Client: What stands out on this target's surface?

Consultant: An arginine on a loop, with a glutamate close by and greasy strands beyond it. The target is a CULT domain-containing protein from Gammaproteobacteria, and the binder is a nanobody. Every structure and outcome we discuss is computed, not measured.

Client: Here are the two chains, each numbered straight along the sequence.

Target: MDYLDKKPPSPPPDTVERWLPDLADPLTDTQAGPEVIDGEPQVRCRACLNQLTSSSELIPVEGVCQHFFTNPEGIGFDLQTYLRVPGVELGGSPTEYFSWFPGFAWQHAFCRRCHGQMGWYFSCDGEAGFFGLITDRLLLD

Starting binder: QVQLQESGGGLVQAGGSLRLSCAASGSPIKSYVVTWYRQAPGKQREWVATMFLLGKPNYASSVEGRFTLSRDNAKNTVYLQMNSLKPEDTAVYYCNLSDVWDRYWGQGTQVTVSS

Predicted complex (target, then binder):
């Protein structure tokens, strides 16, 4: 829980372990909405091609879908904001320490398949929020 | 589990107003991100507005200044106030509640704006 860095940490080391989980996805069916019309671009992990989310999940936060932030080490992150990203798993407990979005705590978000960091999940008071995904780690269909 | 009932759609003249309601049961609406989408025949679903627990709602540029998203936690109901309606706003409007993993949809309510 505790961390020395007062900003979201740098990406994990560039080690991608090839891990092929059982095809059974722990994320089962979500509540069905209207069918998405064919042609919706998919968003995948660039390193392992795991499907992370759909472009239909892209949403503005503070009026824009694209955000640029710099961590304490001077590393810049270009983020796209998404409502849901079923292809990631969250790490750690939420913390507001050096959050880029005031009032939102953050957790690391990792690809479920290769475990590379894809971005962060930002939540408020333990309630649902949004994902910021690191754009250059994504592959858009 | 979570169930949504939309209401308030209908036929209205251009320039008119409608208020859509989305009543939720099964869980408090504050636990979810609230989103409205709309879909016209033959088109892809279009994002309209989103409200997080904190902050001002976010709106698509096509509706900003005309639509207002709000909620009443005591009634467990979400509202979309639509003013200055245009024929281009004609669509089925869907209320959506989402958390980190799951989404819940209503059945949709038709809005038709005549010239």
């Amino acid at each position: 829980m505790d961390y020395l860095d007062k900003k979201p940490p740098s990406p994990p080391p560039d080690t991608v372990e090839r891990w092929l989980p059982d095809l059974a996805d722990p994320l089962t069916d979500t509540q069905a909405g209207p069918e998405v019309i064919d042609g919706e671009p998919q968003v995948r992990c660039r390193a392992c091609l795991n499907q992370l989310t759909s472009s239909s999940e892209l949403i503005p936060v503070e009026g824009v879908c694209q955000h640029f932030f710099t961590n304490p080490e001077g590393i810049g992150f270009d983020l796209q904001t998404y409502l849901r990203v079923p292809g990631v798993e969250l790490g750690g407990s939420p913390t507001e320490y050096f959050s880029w979005f005031p009032g939102f705590a953050w957790q690391h978000a990792f690809c479920r398949r290769c475990h590379g960091q894809m971005g962060w999940y930002f939540s408020c008071d333990g309630e649902a929020g949004f994902f910021g995904l690191i754009t250059d780690r994504l592959l858009l269909d | 589990q979570v169930q949504l009932q939309e209401s308030g759609g209908g036929l209205v003249q251009a320039g008119g107003s409608l208020r859509l309601s989305c009543a939720a049961s099964g869980s408090p609406i504050k636990s979810y991100v609230v989103t409205w989408y709309r879909q016209a025949p033959g088109k892809q679903r279009e994002w309209v507005a989103t409200m997080f627990l904190l902050g001002k709602p976010n709106y698509a540029s096509s509706v900003e200044g005309r639509f207002t998203l709000s909620r009443d936690n005591a009634k467990n109901t979400v509202y979309l106030q639509m003013n200055s309606l245009k024929p281009e706003d004609t669509a089925v409007y869907y209320c959506n509640l989402s958390d980190v993993w799951d989404r819940y949809w209503g059945q949709g309510t038709q809005v038709t704006v005549s010239s």

Consultant: The arginine is target R84. In the starting model, binder R103 in CDR3 lies against it while forming a salt bridge with target E57, and binder W101 hydrogen-bonds to R84 through its backbone. CDR2 puts F52 among target I59, V61, F104, G129 and F130. CDR1 reaches target E127 through K30 and S31.

Client: The first candidate is V34T, in CDR1. Following this mutation, how does the binder compare with the running best, which is still the starting design?

Consultant: It is predicted to bind much worse, so the start stays. V34 has no steady contact with the target, and the model gives no dependable pose for T34. The contacts don't explain the drop; a polar group replacing a greasy one may disturb the nanobody itself.

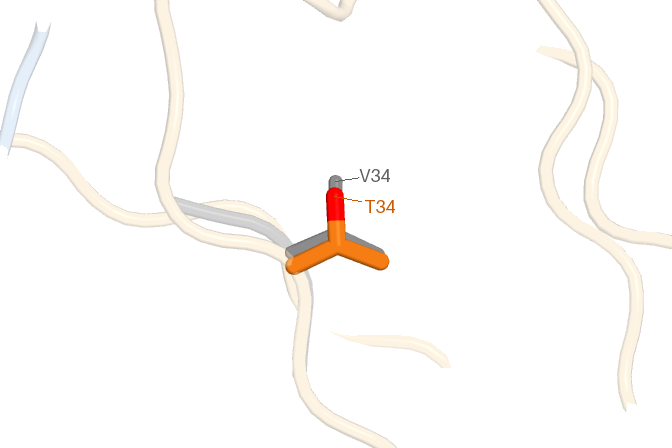
Close-up of V34T, old side chain gray and new one orange, with no target residue (blue elsewhere) close enough to be drawn. Here and below, any dashes link polar atoms that lie close in one sampled model; only those that persist from model to model count as bonds in the text.

Client: Would S31T+V33S+L53A+W101F be a step backward for this binder?

Consultant: Yes, a large one by prediction, and the running best stands. Before the change, S31 hydrogen-bonds to target E127, V33 rests on L83, A128 and G129, L53 on C124 and E127, and W101 on L90. The replacements have no trustworthy placement. Three of the four trim a side chain that touches the target, which may cost contact, but no single mutation can be blamed.

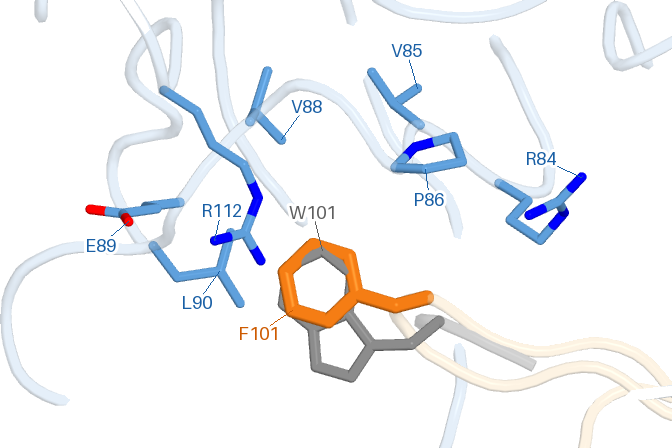
Close-up of W101F, with target residues R84, V85, P86, V88, E89, L90 and R112.

Client: Tell me whether the F52Y variant, in CDR2, gains or loses affinity for the target.

Consultant: It loses affinity, heavily, in the prediction, so nothing carries forward. F52 sits against target I59, V61, F104, G129 and F130, while Y52 has no reliable pose. The likely reason is polarity: tyrosine brings a hydroxyl into a mostly greasy patch.

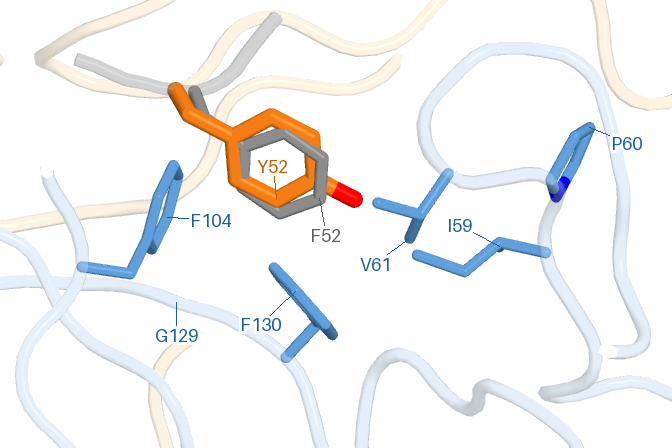
Close-up of F52Y, with target residues I59, P60, V61, F104, G129 and F130.

Client: Next, four CDR3 mutations together: S98I+D99N+R103M+Y104G. How does this candidate compare with the running best?

Consultant: It is expected to bind far worse and is dropped. S98 touches target L83 and R84, D99 only grazes R84 and A128, Y104 has no steady contact, and R103 pairs with E57. None of the new residues is placed with confidence. R103M removes the charge facing E57, a plausible cost, but the four changes can't be separated.

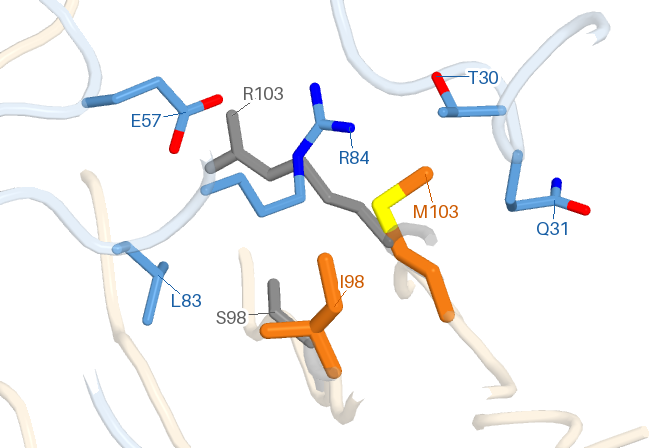
Close-up of R103M and S98I, laid onto the earlier design's pose, with target residues T30, Q31, E57, L83 and R84.

Client: Would T35Y+L54V+N58R+R103I be a step backward?

Consultant: Yes, binding is predicted to worsen greatly, and the running best holds. T35 barely meets target L83. L54 lies on G103 and C124, and N58 rests on P60 while hydrogen-bonding to the backbone of E62 and G63. R103I again gives up the charge opposite E57, which may hurt, but with no dependable pose the blame stays shared.

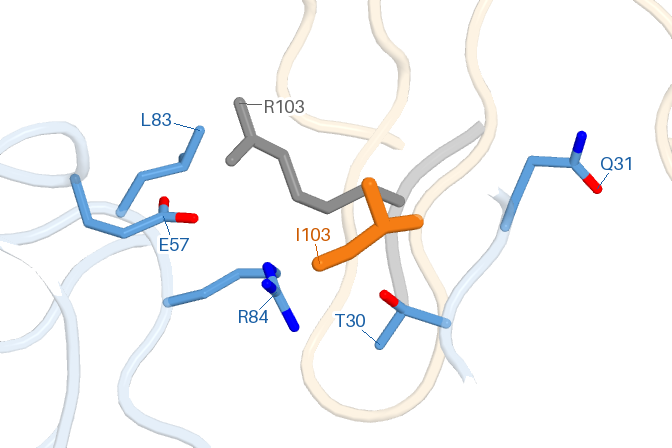
Close-up of R103I, laid onto the earlier design's pose, with target residues T30, Q31, E57, L83 and R84.

Client: Tell me whether Y104F, late in CDR3, gains or loses affinity.

Consultant: Neither; predicted affinity is about unchanged, so the running best stays. Neither Y104 nor F104 of the binder has a steady target contact, which fits the flat result. The pose shifts: S31 gains a backbone-to-backbone hydrogen bond with target A128, and W101 loses its backbone bond to R84.

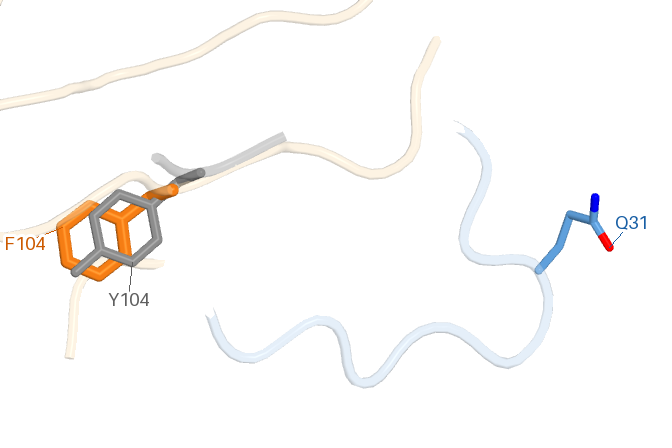
Close-up of Y104F, with target residue Q31.

Client: Now R103D alone, reversing the charge beside target E57 and R84. How does it compare with the running best?

Consultant: It is predicted to bind much worse and isn't kept. R103 has a salt bridge with E57, though it also sits near the like-charged R84. An aspartate would face E57 with the same charge, a likely penalty. The model can't place D103 reliably, so whether it reaches R84 instead is unclear.

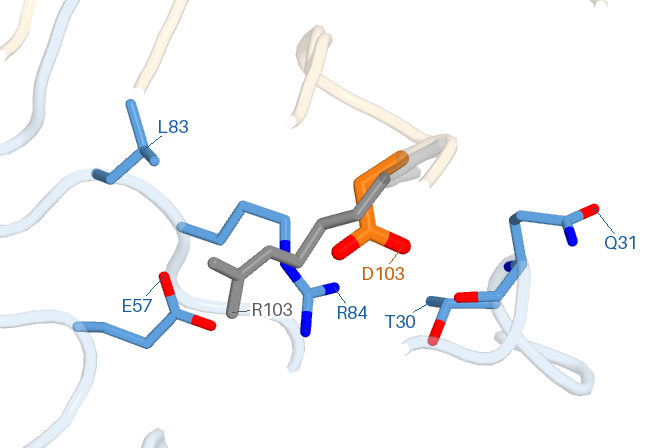
Close-up of R103D, laid onto the earlier design's pose, with target residues T30, Q31, E57, L83 and R84.

Client: Would D99W, also in CDR3, be a step backward?

Consultant: Yes, binding is predicted to worsen, though less severely than with R103D. The running best is unchanged. D99 only brushes target R84 and A128, and W99 has no firm pose. Size is the probable problem: tryptophan is far bulkier than aspartate.

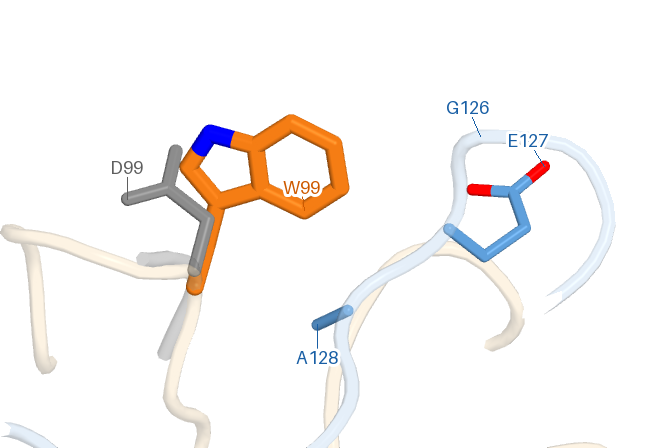
Close-up of D99W, with target residues G126, E127 and A128.

Client: Tell me whether F52Y+V100L gains or loses affinity.

Consultant: It loses a great deal of affinity, by prediction, and is set aside. F52 has its greasy patch, and V100 in CDR3 rests on target Y121 and F131. Neither new side chain is placed confidently. F52Y alone already fares this badly, so the pair says little about V100L.

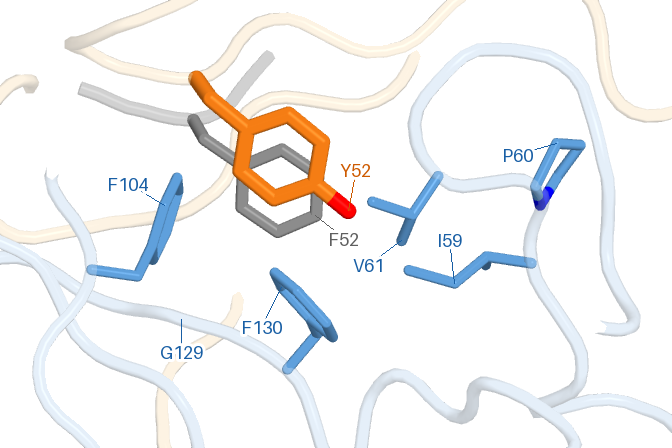
Close-up of F52Y in the paired variant, with target residues I59, P60, V61, F104, G129 and F130.

Client: D102G removes a charged side chain from CDR3. How does the binder then compare with the running best?

Consultant: It is predicted to bind comparably, so no change is carried forward. D102 merely grazes target T30 and R84, and G102 grazes P26 and R84. Elsewhere, K30 loses its salt bridge with E127 and W101 its backbone bond to R84. As the score holds level, neither contact looks decisive here.

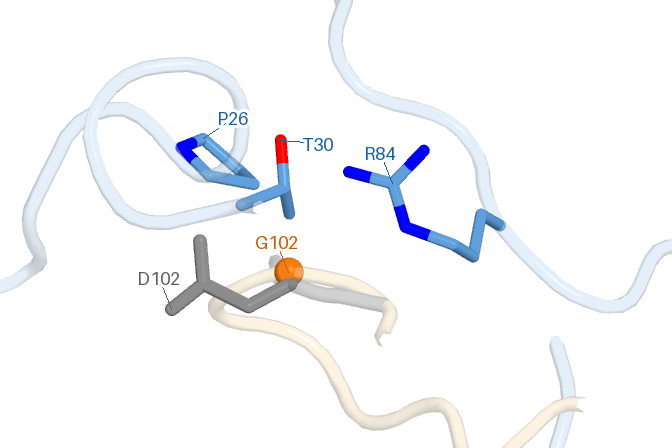
Close-up of D102G, with target residues P26, T30 and R84.

Client: Would S31R, in CDR1, be a step backward?

Consultant: No, more like standing still, according to the prediction; the running best remains. S31 hydrogen-bonds to target E127, whereas R31 bonds backbone to backbone with A128. K30 also loses its salt bridge with E127. One contact seems to make up for others.

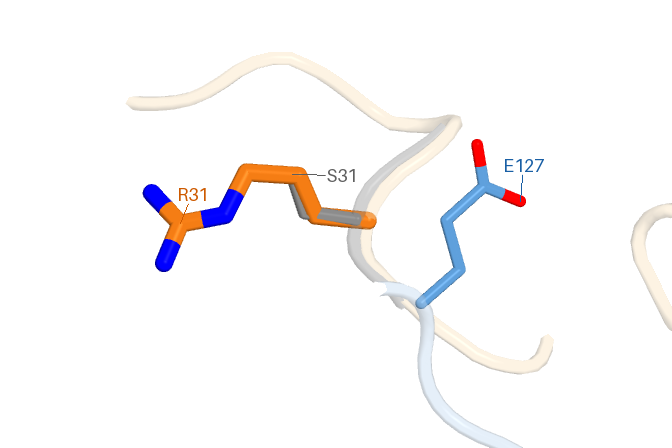
Close-up of S31R, with target residue E127.

Client: Tell me whether V100A+R103D gains or loses affinity.

Consultant: It gains affinity in the prediction and becomes the running best. A100 still rests on target Y121 and F131 and adds a backbone-to-backbone hydrogen bond with V85. D103 now forms a salt bridge with R84, despite lying near the like-charged E57. R103D alone does badly, so V100A makes the difference in its company, perhaps because a smaller side chain lets the loop settle. V100A by itself is untested.

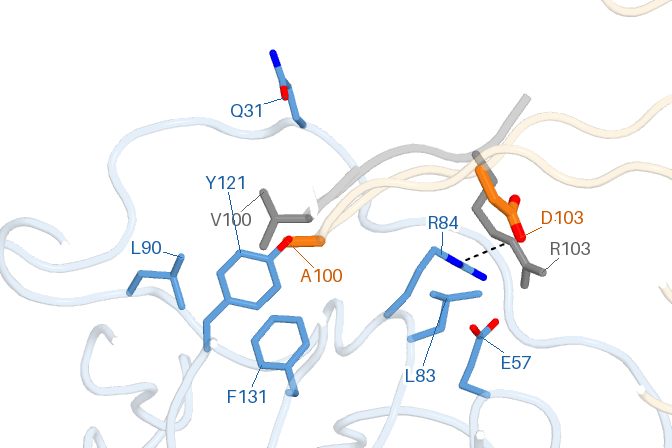
Close-up of V100A and R103D, with target residues Q31, E57, L83, R84, L90, Y121 and F131.

Client: On that new background, how does Y32P+F52L compare with the running best?

Consultant: It is predicted to bind much worse, and both mutations are discarded. Y32 in CDR1 barely meets target A128, while F52 fills its greasy patch. Neither replacement has a dependable pose. Leucine stays greasy but lacks the aromatic ring, which may matter beside F104 and F130; Y32P could equally be at fault.

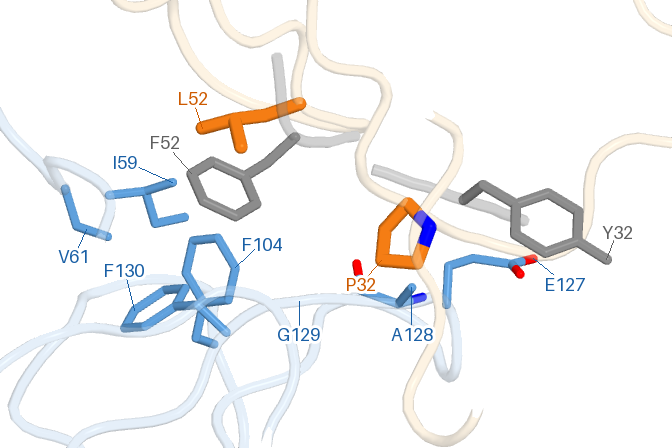
Close-up of F52L and Y32P, laid onto the earlier design's pose, with target residues I59, V61, F104, E127, A128, G129 and F130.

Client: Would S98A, at the start of CDR3, be a step backward?

Consultant: No, a step forward, and a large one by prediction. S98A is kept in the new running best. Yet S98 and A98 touch the same target residues, L83 and R84, so the contacts don't explain the size of the gain.

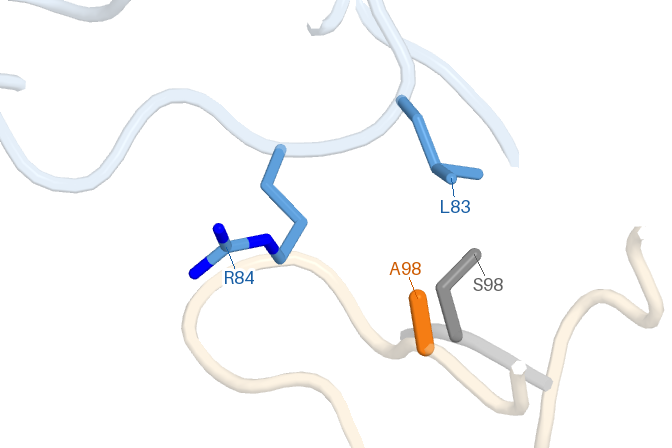
Close-up of S98A, with target residues L83 and R84.

Client: Tell me whether L54N+D99T gains or loses affinity.

Consultant: It loses affinity, by a wide margin in the prediction, so the running best stays. L54 in CDR2 lies on target G103, F104 and C124, and D99 brushes L83, R84 and A128. Neither new residue is placed reliably. Asparagine is a polar swap at a largely greasy contact, a possible cost, but D99T is equally suspect.

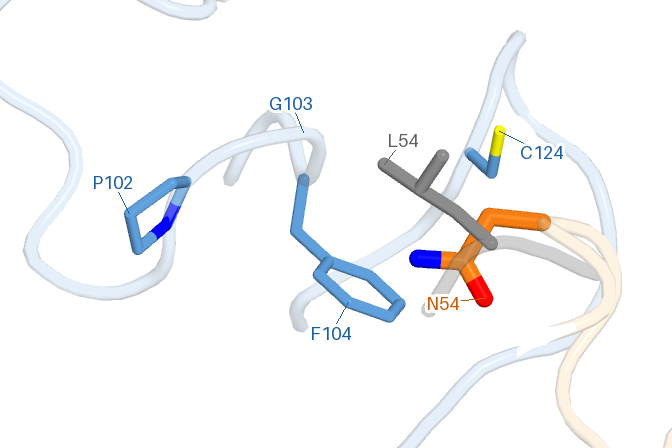
Close-up of L54N, with target residues P102, G103, F104 and C124.

Client: How does K30N+L54W compare with the running best?

Consultant: It is expected to bind far worse and goes no further. K30 has a salt bridge with target E127, and L54 keeps the contacts just described. The model offers no firm position for N30 or W54. Tryptophan may be too large for the leucine's place, though K30N's share is unknown.

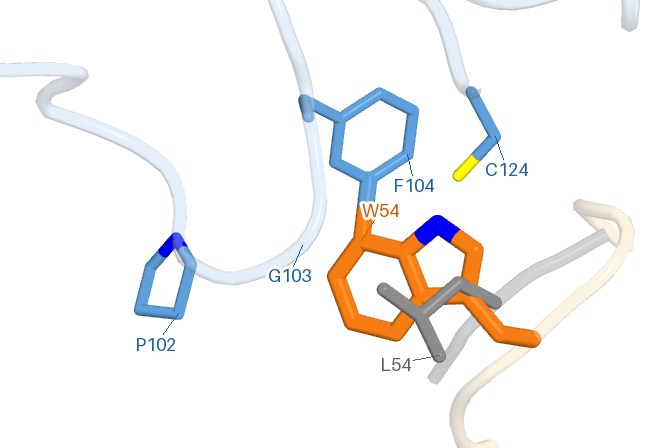
Close-up of L54W, with target residues P102, G103, F104 and C124.

Client: Would L53P+L54N+A98S be a step backward? It puts serine back at 98.

Consultant: No, a step forward in the prediction, and all three are carried along. P53 touches target C124, E127 and A128, where L53 met only E127. N54 keeps just C124, and S98 just R84. F52 loses I59 and V61, and N58 its bond to the E62 backbone. Framework residues compensate: Q39 bonds to the E35 backbone, R45 to S56, and W105 rests on A32. The gain belongs to the set.

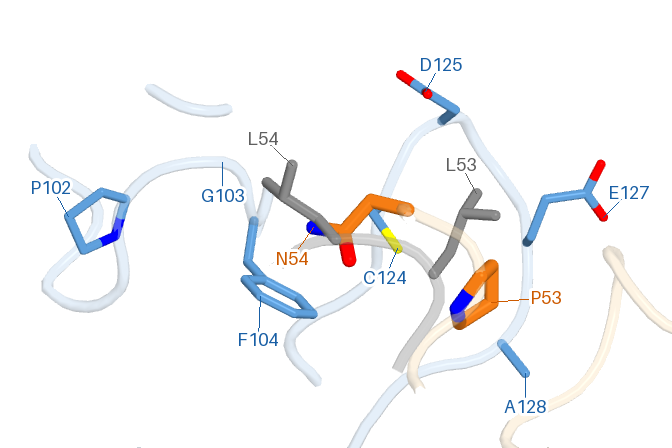
Close-up of L54N and L53P, with target residues P102, G103, F104, C124, D125, E127 and A128.

Client: Tell me whether I29V+K30S+N58D+Y104K gains or loses affinity.

Consultant: It gains affinity, by prediction, and replaces the running best. D58 hydrogen-bonds to the backbone of target E62 and G63, where N58 reached that of P60. K104 grazes D29, its opposite charge; S30 only grazes E127, as K30 did; position 29 has no steady contact. R45 now bonds to the S56 backbone, while F52 loses G129 and W105 loses A32. The new bonds may help, but no mutation earns sole credit.

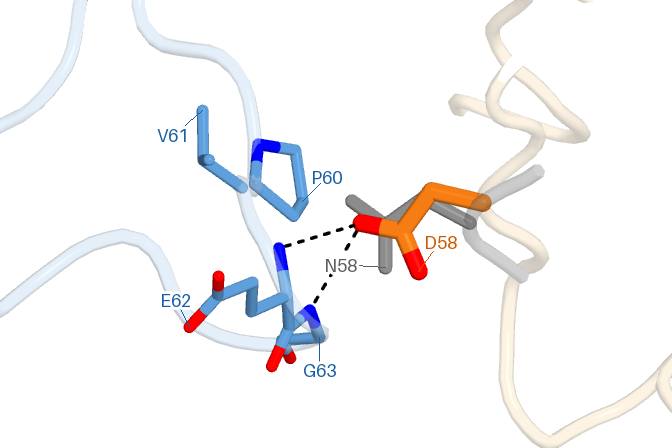
Close-up of N58D, with target residues P60, V61, E62 and G63.

Client: So which design finishes best?

Consultant: This last one, predicted to bind far better than the start. It carries I29V+K30S+L53P+L54N+N58D+V100A+R103D+Y104K, with serine at 98 as at the outset.

Final binder: QVQLQESGGGLVQAGGSLRLSCAASGSPVSSYVVTWYRQAPGKQREWVATMFPNGKPDYASSVEGRFTLSRDNAKNTVYLQMNSLKPEDTAVYYCNLSDAWDDKWGQGTQVTVSS

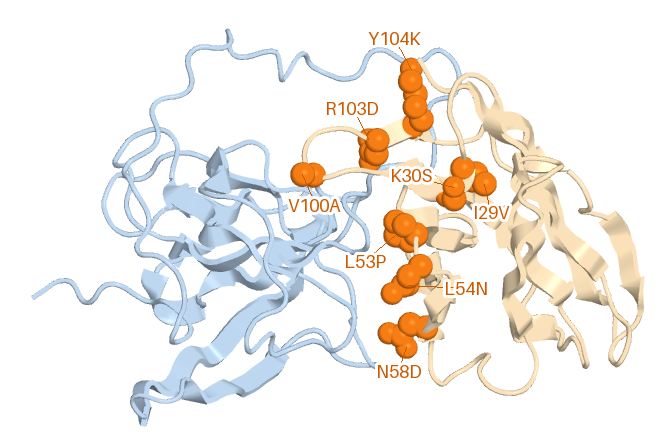
The whole final complex, target pale blue and binder pale orange, with side chains that differ from the start as orange spheres.

Client: What does this target want from a binder?

Consultant: The predictions favor an aromatic, nonpolar side chain at 52, against target F104 and F130: F52Y fails alone, and F52L fails in company. They favor keeping W101, which lies on V85, P86, V88, L90 and F131, though W101F was tried only in a group.

Around R84, an acid at 103 works with a small residue at 100, but not with valine there. Uncharged M or I at 103 appears only in failing groups. At 98, small residues suit: alanine helps on its own, and serine returns within a winning set.

At 58, a side chain that bonds to the backbone of E62 and G63 looks useful; aspartate succeeds and arginine fails, both in groups. At 53 and 54, proline with asparagine is favored together, yet L54N fails beside D99T, so context matters.

Avoid bulk at 99, and leave V34 alone even though it doesn't touch the target. The K30 salt bridge with E127 looks dispensable, and 31, 102 and 104 tolerate some single changes. Whether any of these designs really binds remains unknown.